The target is the death domain-containing protein CRADD-like from Haliotis, possibly just one domain of it. Its largely helical binding site combines a hydrophobic patch with several charged side chains.

Target sequence: MSSDGAGASEDTGSHSQEQEEACFPAWFRRSVPENRQRQKLTQKSLMMLVPFIGGNWEFVAMELDITAAQVEKFKKANPGSPDSQMMNVFLKWLQARGSEATLEAFVRVLWKCNNLCTVDWDGIEKILINGNNMD

The starting binder is a 118-residue nanobody: QVKLEESGGGLVQAGGSLRLSCAASGRTDSISAMGWFRQTPGKERELVAAINWRTGNKHYADSVKGRFTISRDNAKSTVYLQMNSLKPEDTAVYYCAALTRYDSDAYWGPGTQVTVSS

Folding the sequences together gives this model.
Amino acid sequence: MSSDGAGASEDTGSHSQEQEEACFPAWFRRSVPENRQRQKLTQKSLMMLVPFIGGNWEFVAMELDITAAQVEKFKKANPGSPDSQMMNVFLKWLQARGSEATLEAFVRVLWKCNNLCTVDWDGIEKILINGNNMD
Amino acid sequence: QVKLEESGGGLVQAGGSLRLSCAASGRTDSISAMGWFRQTPGKERELVAAINWRTGNKHYADSVKGRFTISRDNAKSTVYLQMNSLKPEDTAVYYCAALTRYDSDAYWGPGTQVTVSS
């Protein structure tokens, strides 16, 4: 039985404050300016984050509603370069979602995939906390 | 919470087939995605196939495309992996995983051994 300390509250689809905070790394809500959390993720910001996303990243793409056909297209176009594959795939998400493709939307999905995919959260945190010039 | 249990593993000859099942119980109405991963000793778990629960979109590892098929039974909260044309390199422990809409961690089953002999 896990004793991770995730609140005792049941997940019934409620958006309680504690459940919403658990959808993110602890530092995200506290240390990233709120206006940046809600801003559309830029291509430059995405390019800086992608190197910290590793194995099984295709699961992240699926959670962002990118189809297998789109993923396959970009994997074939960028053989041997996982960063380029990911960059092109996640750019499709940025384009498809418009203003809803926010920094917080991306981080929520990455965090949700945290123990399925290899993510260097120390690297992500450094970029996001220190990166006011990521625009 | 969600509990996952795999079944259908075993020993099979190369070229043969197996069908894995993963039954979810508990708060299964919150499931947003399910998938199959596999692991050989000394390596990280590798994504094999995944399905988005809302849309039905499916993803496959390159090494299994055309041979494996993921599917679901919405009424039973169950995902399947049909494994055809099996090869010795498919030998691994196969794990089922699930994501839910609001939980921060994935749920994992205990795994089922698949062994493909020449």
């Amino acid at each position: 039985m896990s004793s991770d300390g995730a609140g005792a509250s049941e997940d019934t689809g409620s958006h309680s404050q504690e459940q919403e905070e658990a959808c993110f790394p602890a530092w995200f809500r506290r240390s990233v300016p709120e206006n940046r959390q809600r801003q559309k993720l830029t291509q430059k910001s995405l390019m800086m984050l992608v190197p910290f996303i590793g194995g099984n990243w295709e699961f992240v793409a699926m959670e962002l509603d990118i189809t297998a056909a789109q993923v396959e297209k970009f994997k074939k176009a960028n053989p041997g370069s996982p960063d380029s594959q990911m960059m092109n795939v996640f750019l499709k998400w940025l384009q498809a979602r418009g203003s809803e493709a926010t920094l917080e939307a991306f981080v929520r999905v990455l965090w949700k995939c945290n123990n399925l995919c290899t993510v260097d959260w120390d690297g992500i945190e450094k970029i996001l906390i220190n990166g006011n010039n990521m625009d | 919470q969600v509990k996952l249990e795999e079944s259908g593993g075993g020993l099979v000859q190369a070229g043969g087939s197996l069908r894995l099942s993963c039954a979810a119980s508990g708060r299964t109405d919150s499931i947003s995605a399910m998938g199959w991963f596999r692991q050989t000793p000394g390596k990280e778990r590798e994504l094999v196939a995944a399905i988005n629960w809302r849309t039905g979109n499916k993803h496959y590892a390159d090494s299994v495309k055309g041979r494996f098929t993921i599917s679901r039974d919405n009424a039973k909260s169950t995902v399947y992996l049909q494994m055809n044309s099996l090869k010795p390199e498919d030998t691994a422990v196969y794990y089922c995983a699930a994501l839910t809409r609001y939980d921060s961690d994935a749920y994992w089953g205990p795994g089922t051994q698949v062994t493909v002999s020449s």

Residues are numbered sequentially along each chain, not by an antibody scheme. All structures and outcomes here are computed, and none is measured. Every edit is made to the binder, and each design is compared with the template, the best design so far.

## Design 1

What follows from Ser32→His in CDR1 and Asn52→Thr in CDR2?

Predicted affinity decreases. In the template, Ser32 hydrogen-bonds to target Lys112, and Asn52 to target Asp65 and the Met62 backbone. Disturbing these bonds may be responsible, but the variant cannot be placed reliably.

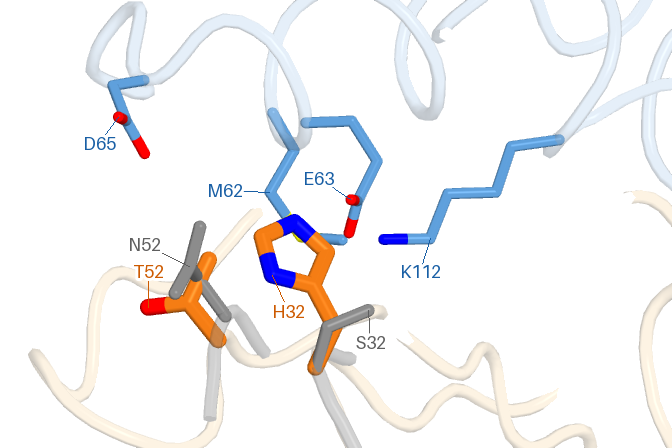
Ser32→His and Asn52→Thr are laid onto the template's pose, with old side chains gray, new ones orange, and target Met62, Glu63, Asp65 and Lys112 blue. The close-ups each come from a single predicted structure, whose polar contacts are dashed; a bond that most other predictions lack is treated as absent in the text.

## Design 2

How do Lys58→Met in CDR2 and Leu99→Met in CDR3 fare?

The pair is computed to be unfavorable, with an uncertain pose. Lys58 only grazes target Ala68, whereas Leu99 rests against target Phe59, Glu63, Lys112 and Leu116. Flexible methionine may fill leucine's niche less well, though either edit could be responsible.

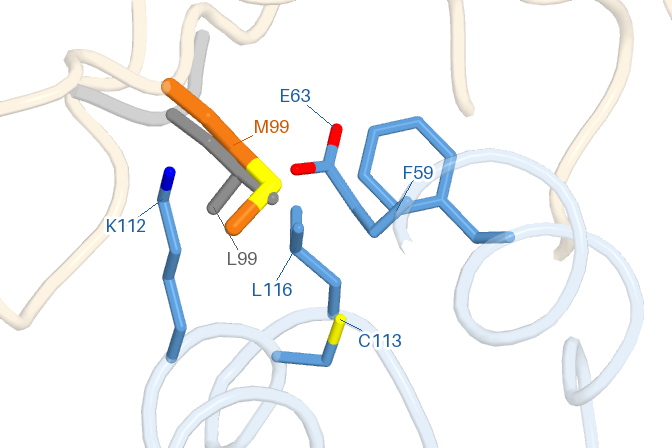
Leu99→Met is shown with target Phe59, Glu63, Lys112 and Leu116.

## Design 3

What do Arg101→His and Asp105→Leu do in CDR3?

Predicted affinity is about the same, and the template stays. Histidine loses arginine's faint contact with target Lys112, while leucine, like aspartate, just brushes target Asn115. Both positions appear peripheral.

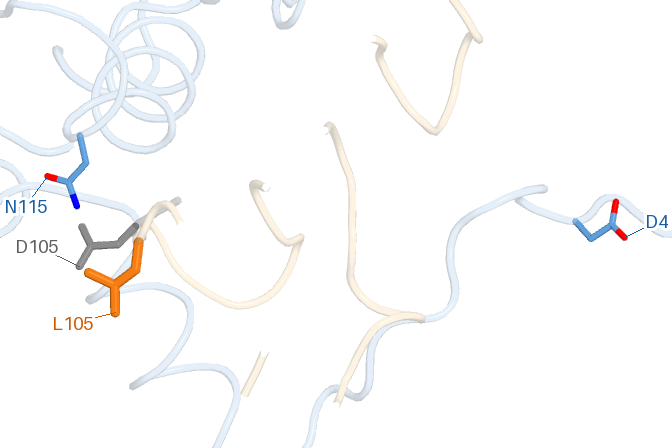
Asp105→Leu is shown with target Asp4 and Asn115.

## Design 4

What is the effect of His59→Arg in CDR2?

It brings a predicted loss. Histidine lies against target Met62, Ala68 and Val71 and hydrogen-bonds to the Ile66 backbone. Long, charged arginine may suit this nonpolar spot poorly, although its contacts remain unresolved.

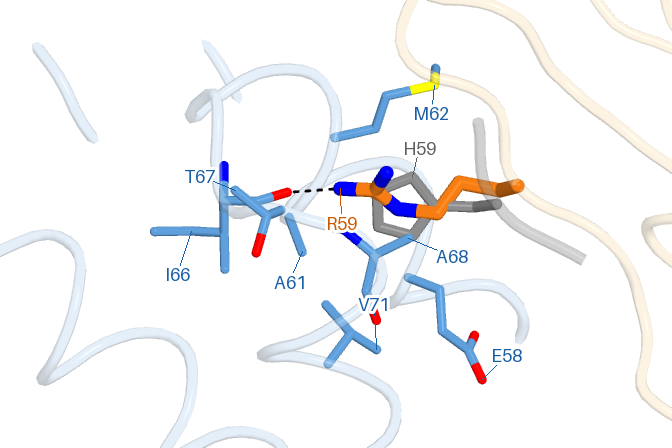
His59→Arg appears beside target Met62, Ile66, Ala68 and Val71.

## Design 5

How does the interface respond to Arg27→Tyr in CDR1 and Tyr102→Lys in CDR3?

The modelled interface holds roughly steady, and neither edit is kept. Position 27 has no lasting contact before or after. Lysine gives up tyrosine's packing against target His15, suggesting that this contact matters little.

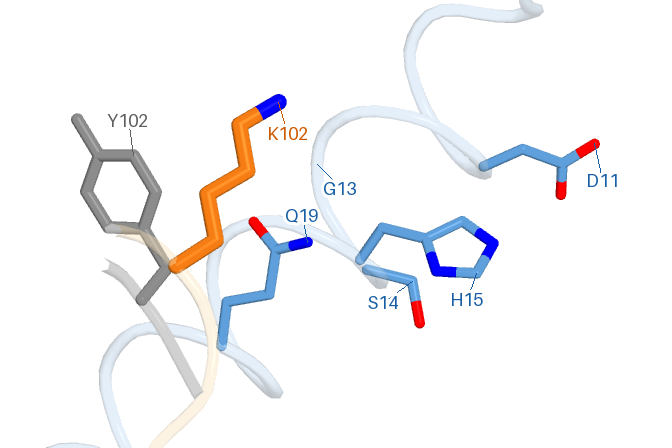
Tyr102→Lys is shown with target Asp11, His15 and Gln19.

## Design 6

What happens with Lys58→Ile in CDR2?

Predicted affinity increases greatly, and this design becomes the template. Both side chains merely skim target Ala68, while binder Asn52 switches a hydrogen bond from target Asp65 to Glu63. These contacts do not explain so large a gain. Possibly β-branched isoleucine steadies the local backbone.

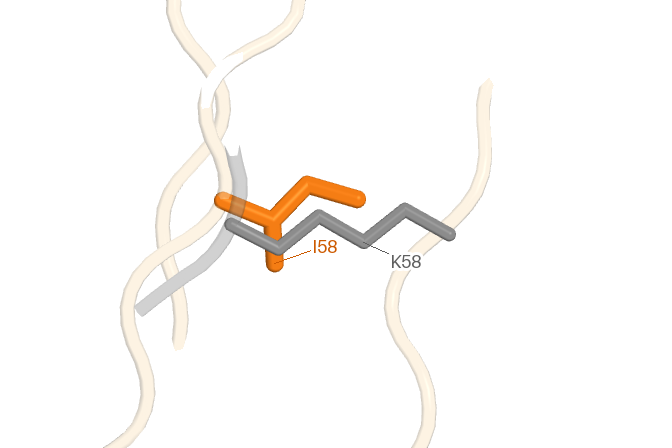
Lys58→Ile is shown with no target residue near enough to draw.

## Design 7

What comes of Ala33→Leu in CDR1 with Asp105→Gln in CDR3?

The modelled interface improves, and both edits are carried forward. Alanine reaches only target Phe59, whereas leucine also meets Met62 and Glu63. Gln105 stays marginal, grazing target Lys112. Nearby, binder Ser32 moves its hydrogen bond from target Lys112 to Glu63, and binder Asn52 regains bonds to target Asp65 and the Met62 backbone. Fuller packing by leucine is a plausible cause, but neither edit is tested alone.

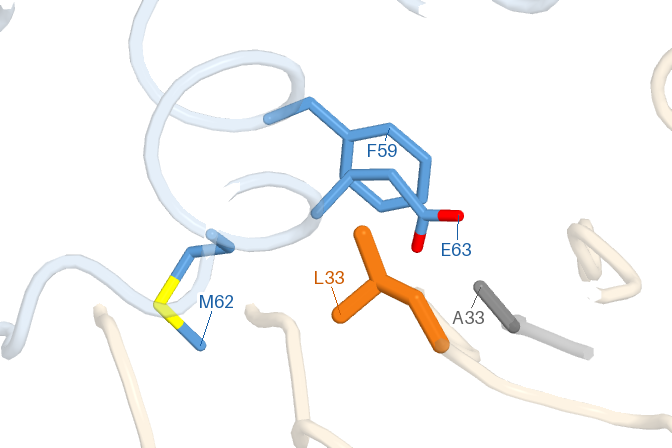
Ala33→Leu appears with target Phe59, Met62 and Glu63.

## Design 8

How do Asn52→Met in CDR2 and Leu99→Asn in CDR3 compare with the template?

They give a large predicted loss and no dependable pose. Methionine cannot reproduce asparagine's hydrogen bonds to target Met62 and Asp65, and polar asparagine probably makes a poor substitute for leucine against target Phe59.

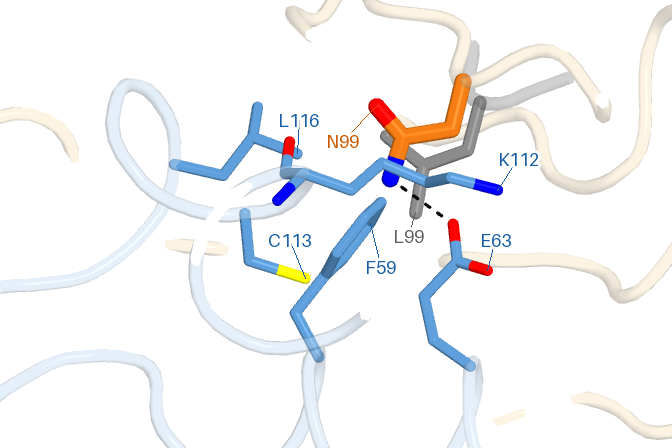
Leu99→Asn is shown with target Phe59, Glu63, Lys112 and Leu116.

## Design 9

What do Asn57→Leu and His59→Leu do in CDR2?

The modelled interface deteriorates sharply. Leu57 still touches target Thr67 but loses asparagine's contact with Met62 and its hydrogen bond to the Ala68 backbone. Leu59 retains contact with target Glu58 and Met62 and adds Ala68 and Val71. The extra packing apparently cannot offset the lost polar bond, though the two effects are not separated.

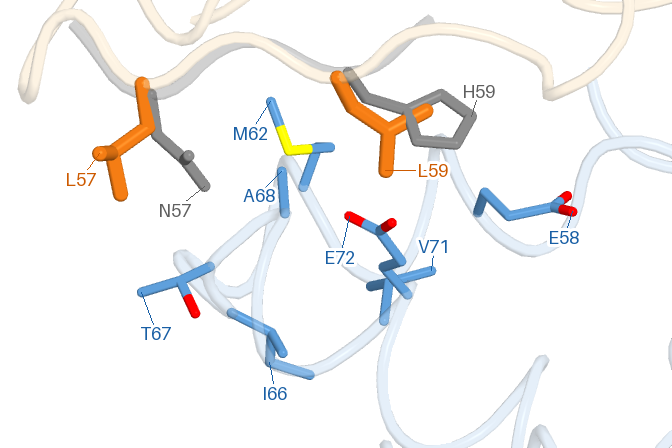
Asn57→Leu and His59→Leu appear with target Glu58, Met62, Thr67, Ala68 and Val71.

## Design 10

What results from Leu33→Ile in CDR1 and Asn57→Gly in CDR2?

Predicted affinity decreases. Isoleucine meets the same target residues as leucine. Glycine loses the packing against target Thr67 and the bond to the Ala68 backbone, making it the likelier cause, despite contacts gained elsewhere.

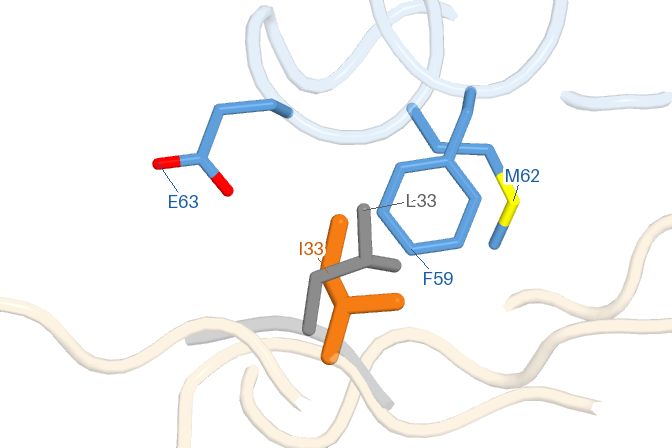
Leu33→Ile is shown with target Phe59, Met62 and Glu63.

## Design 11

How does Asn52→Tyr in CDR2 fare alone?

It is computed to be strongly unfavorable, and no reliable binding arrangement emerges. The bulky ring probably cannot fit where compact asparagine bonds to target Asp65 and the Met62 backbone.

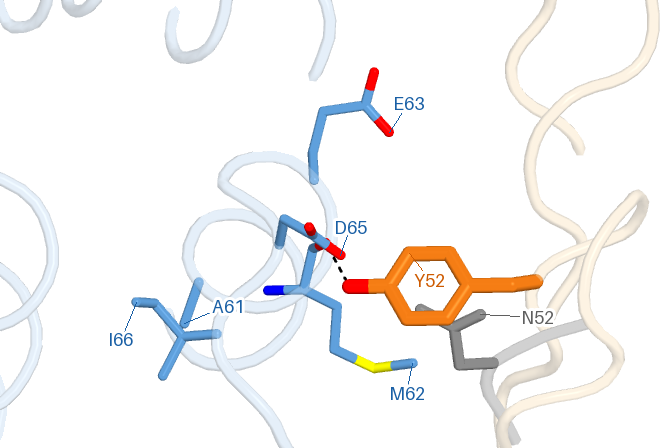
Asn52→Tyr appears beside target Met62, Glu63 and Asp65.

## Design 12

What follows from Arg54→Asp in CDR2 and Ser104→Leu in CDR3?

Predicted affinity decreases steeply. Arginine's salt bridge to target Asp65 disappears, as do the hydrogen bonds of binder Ser32 and Asn52. Leu104, like serine, lies against target Ala22 and Cys23. Charge reversal beside an acidic surface is the more likely explanation.

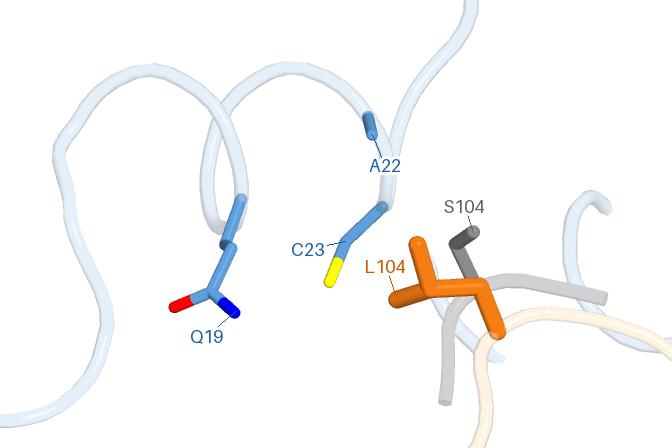
Ser104→Leu is shown with target Gln19, Ala22 and Cys23.

## Design 13

What happens when Asn52→Tyr is paired with Arg101→Thr in CDR3?

The result is a large predicted loss, with the pose in doubt. Arg101 only brushes target Lys112 in the template, and tyrosine at position 52 is already costly alone, so it probably accounts for the outcome.

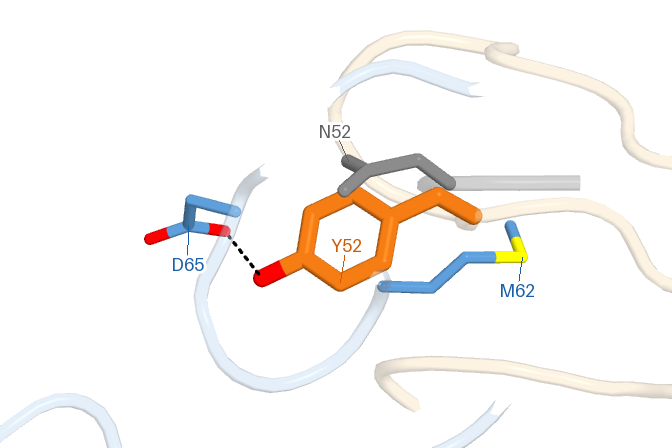
Asn52→Tyr is shown with target Met62 and Asp65.

## Design 14

What comes of Met34→Val in CDR1 with Asn57→Asp in CDR2?

There is a predicted gain, and both edits join the template. Position 34 remains at the fringe of target Phe59. Aspartate, similar in shape to asparagine, loses contact with target Met62 but preserves the Thr67 packing and Ala68 backbone bond. That may explain why it is tolerated, but the contacts do not account for the gain.

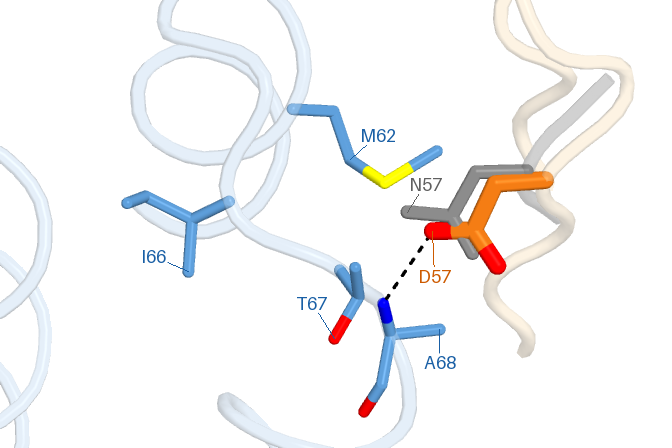
Asn57→Asp appears with target Met62, Thr67 and Ala68.

## Design 15

What is the effect of Ala97→Leu in CDR3?

The modelled interface deteriorates, so the edit is dropped. Alanine scarcely reaches target Leu116, while leucine presses against both Phe59 and Leu116, and binder Asp62 gains a salt bridge to target Lys75. These added contacts leave the loss unexplained, though crowding is possible.

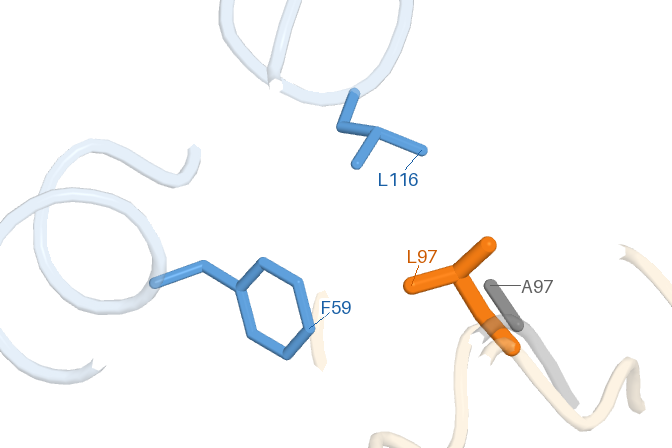
Ala97→Leu is shown with target Phe59 and Leu116.

## The resulting binder

Design 14 is the best overall, with a confidently modelled interface and a large predicted gain over the start. It carries Ala33→Leu, Met34→Val, Asn57→Asp, Lys58→Ile and Asp105→Gln.

Final sequence: QVKLEESGGGLVQAGGSLRLSCAASGRTDSISLVGWFRQTPGKERELVAAINWRTGDIHYADSVKGRFTISRDNAKSTVYLQMNSLKPEDTAVYYCAALTRYDSQAYWGPGTQVTVSS

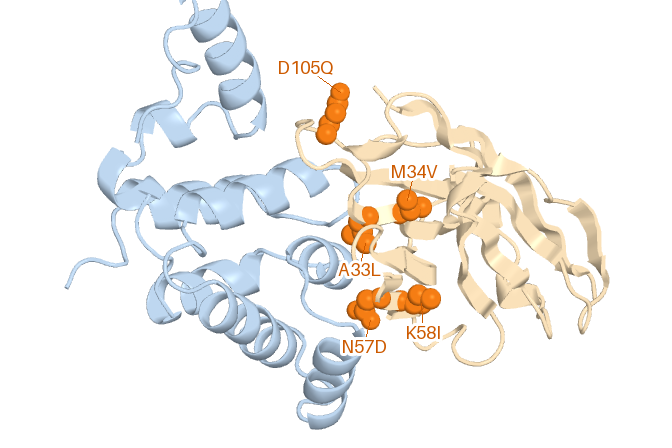
The final complex shows the target in pale blue and the binder in pale orange, with side chains that differ from the start as orange spheres.

The predictions favor hydrophobic cover over target Phe59, Met62 and Leu116, supplied by binder Leu33, Ala50 and Leu99 together with framework Phe37, Leu47 and Trp108. Beside this patch, they favor precise polar contacts from CDR2: compact Asn52 bonding to target Met62 and Asp65, positive Arg54 pairing with that same aspartate, and aspartate or asparagine at 57 bonding to the target's Ala68 backbone. Histidine is preferred at binder position 59, and isoleucine at 58 despite its minimal contact.

Binder positions 27, 101, 102 and 105 appear tolerant. The predictions argue against bulk at 52 or 97 and arginine at 59. Less certainly, because the edits come in pairs, they also disfavor negative charge at 54, leucine or glycine at 57, and methionine or asparagine at 99.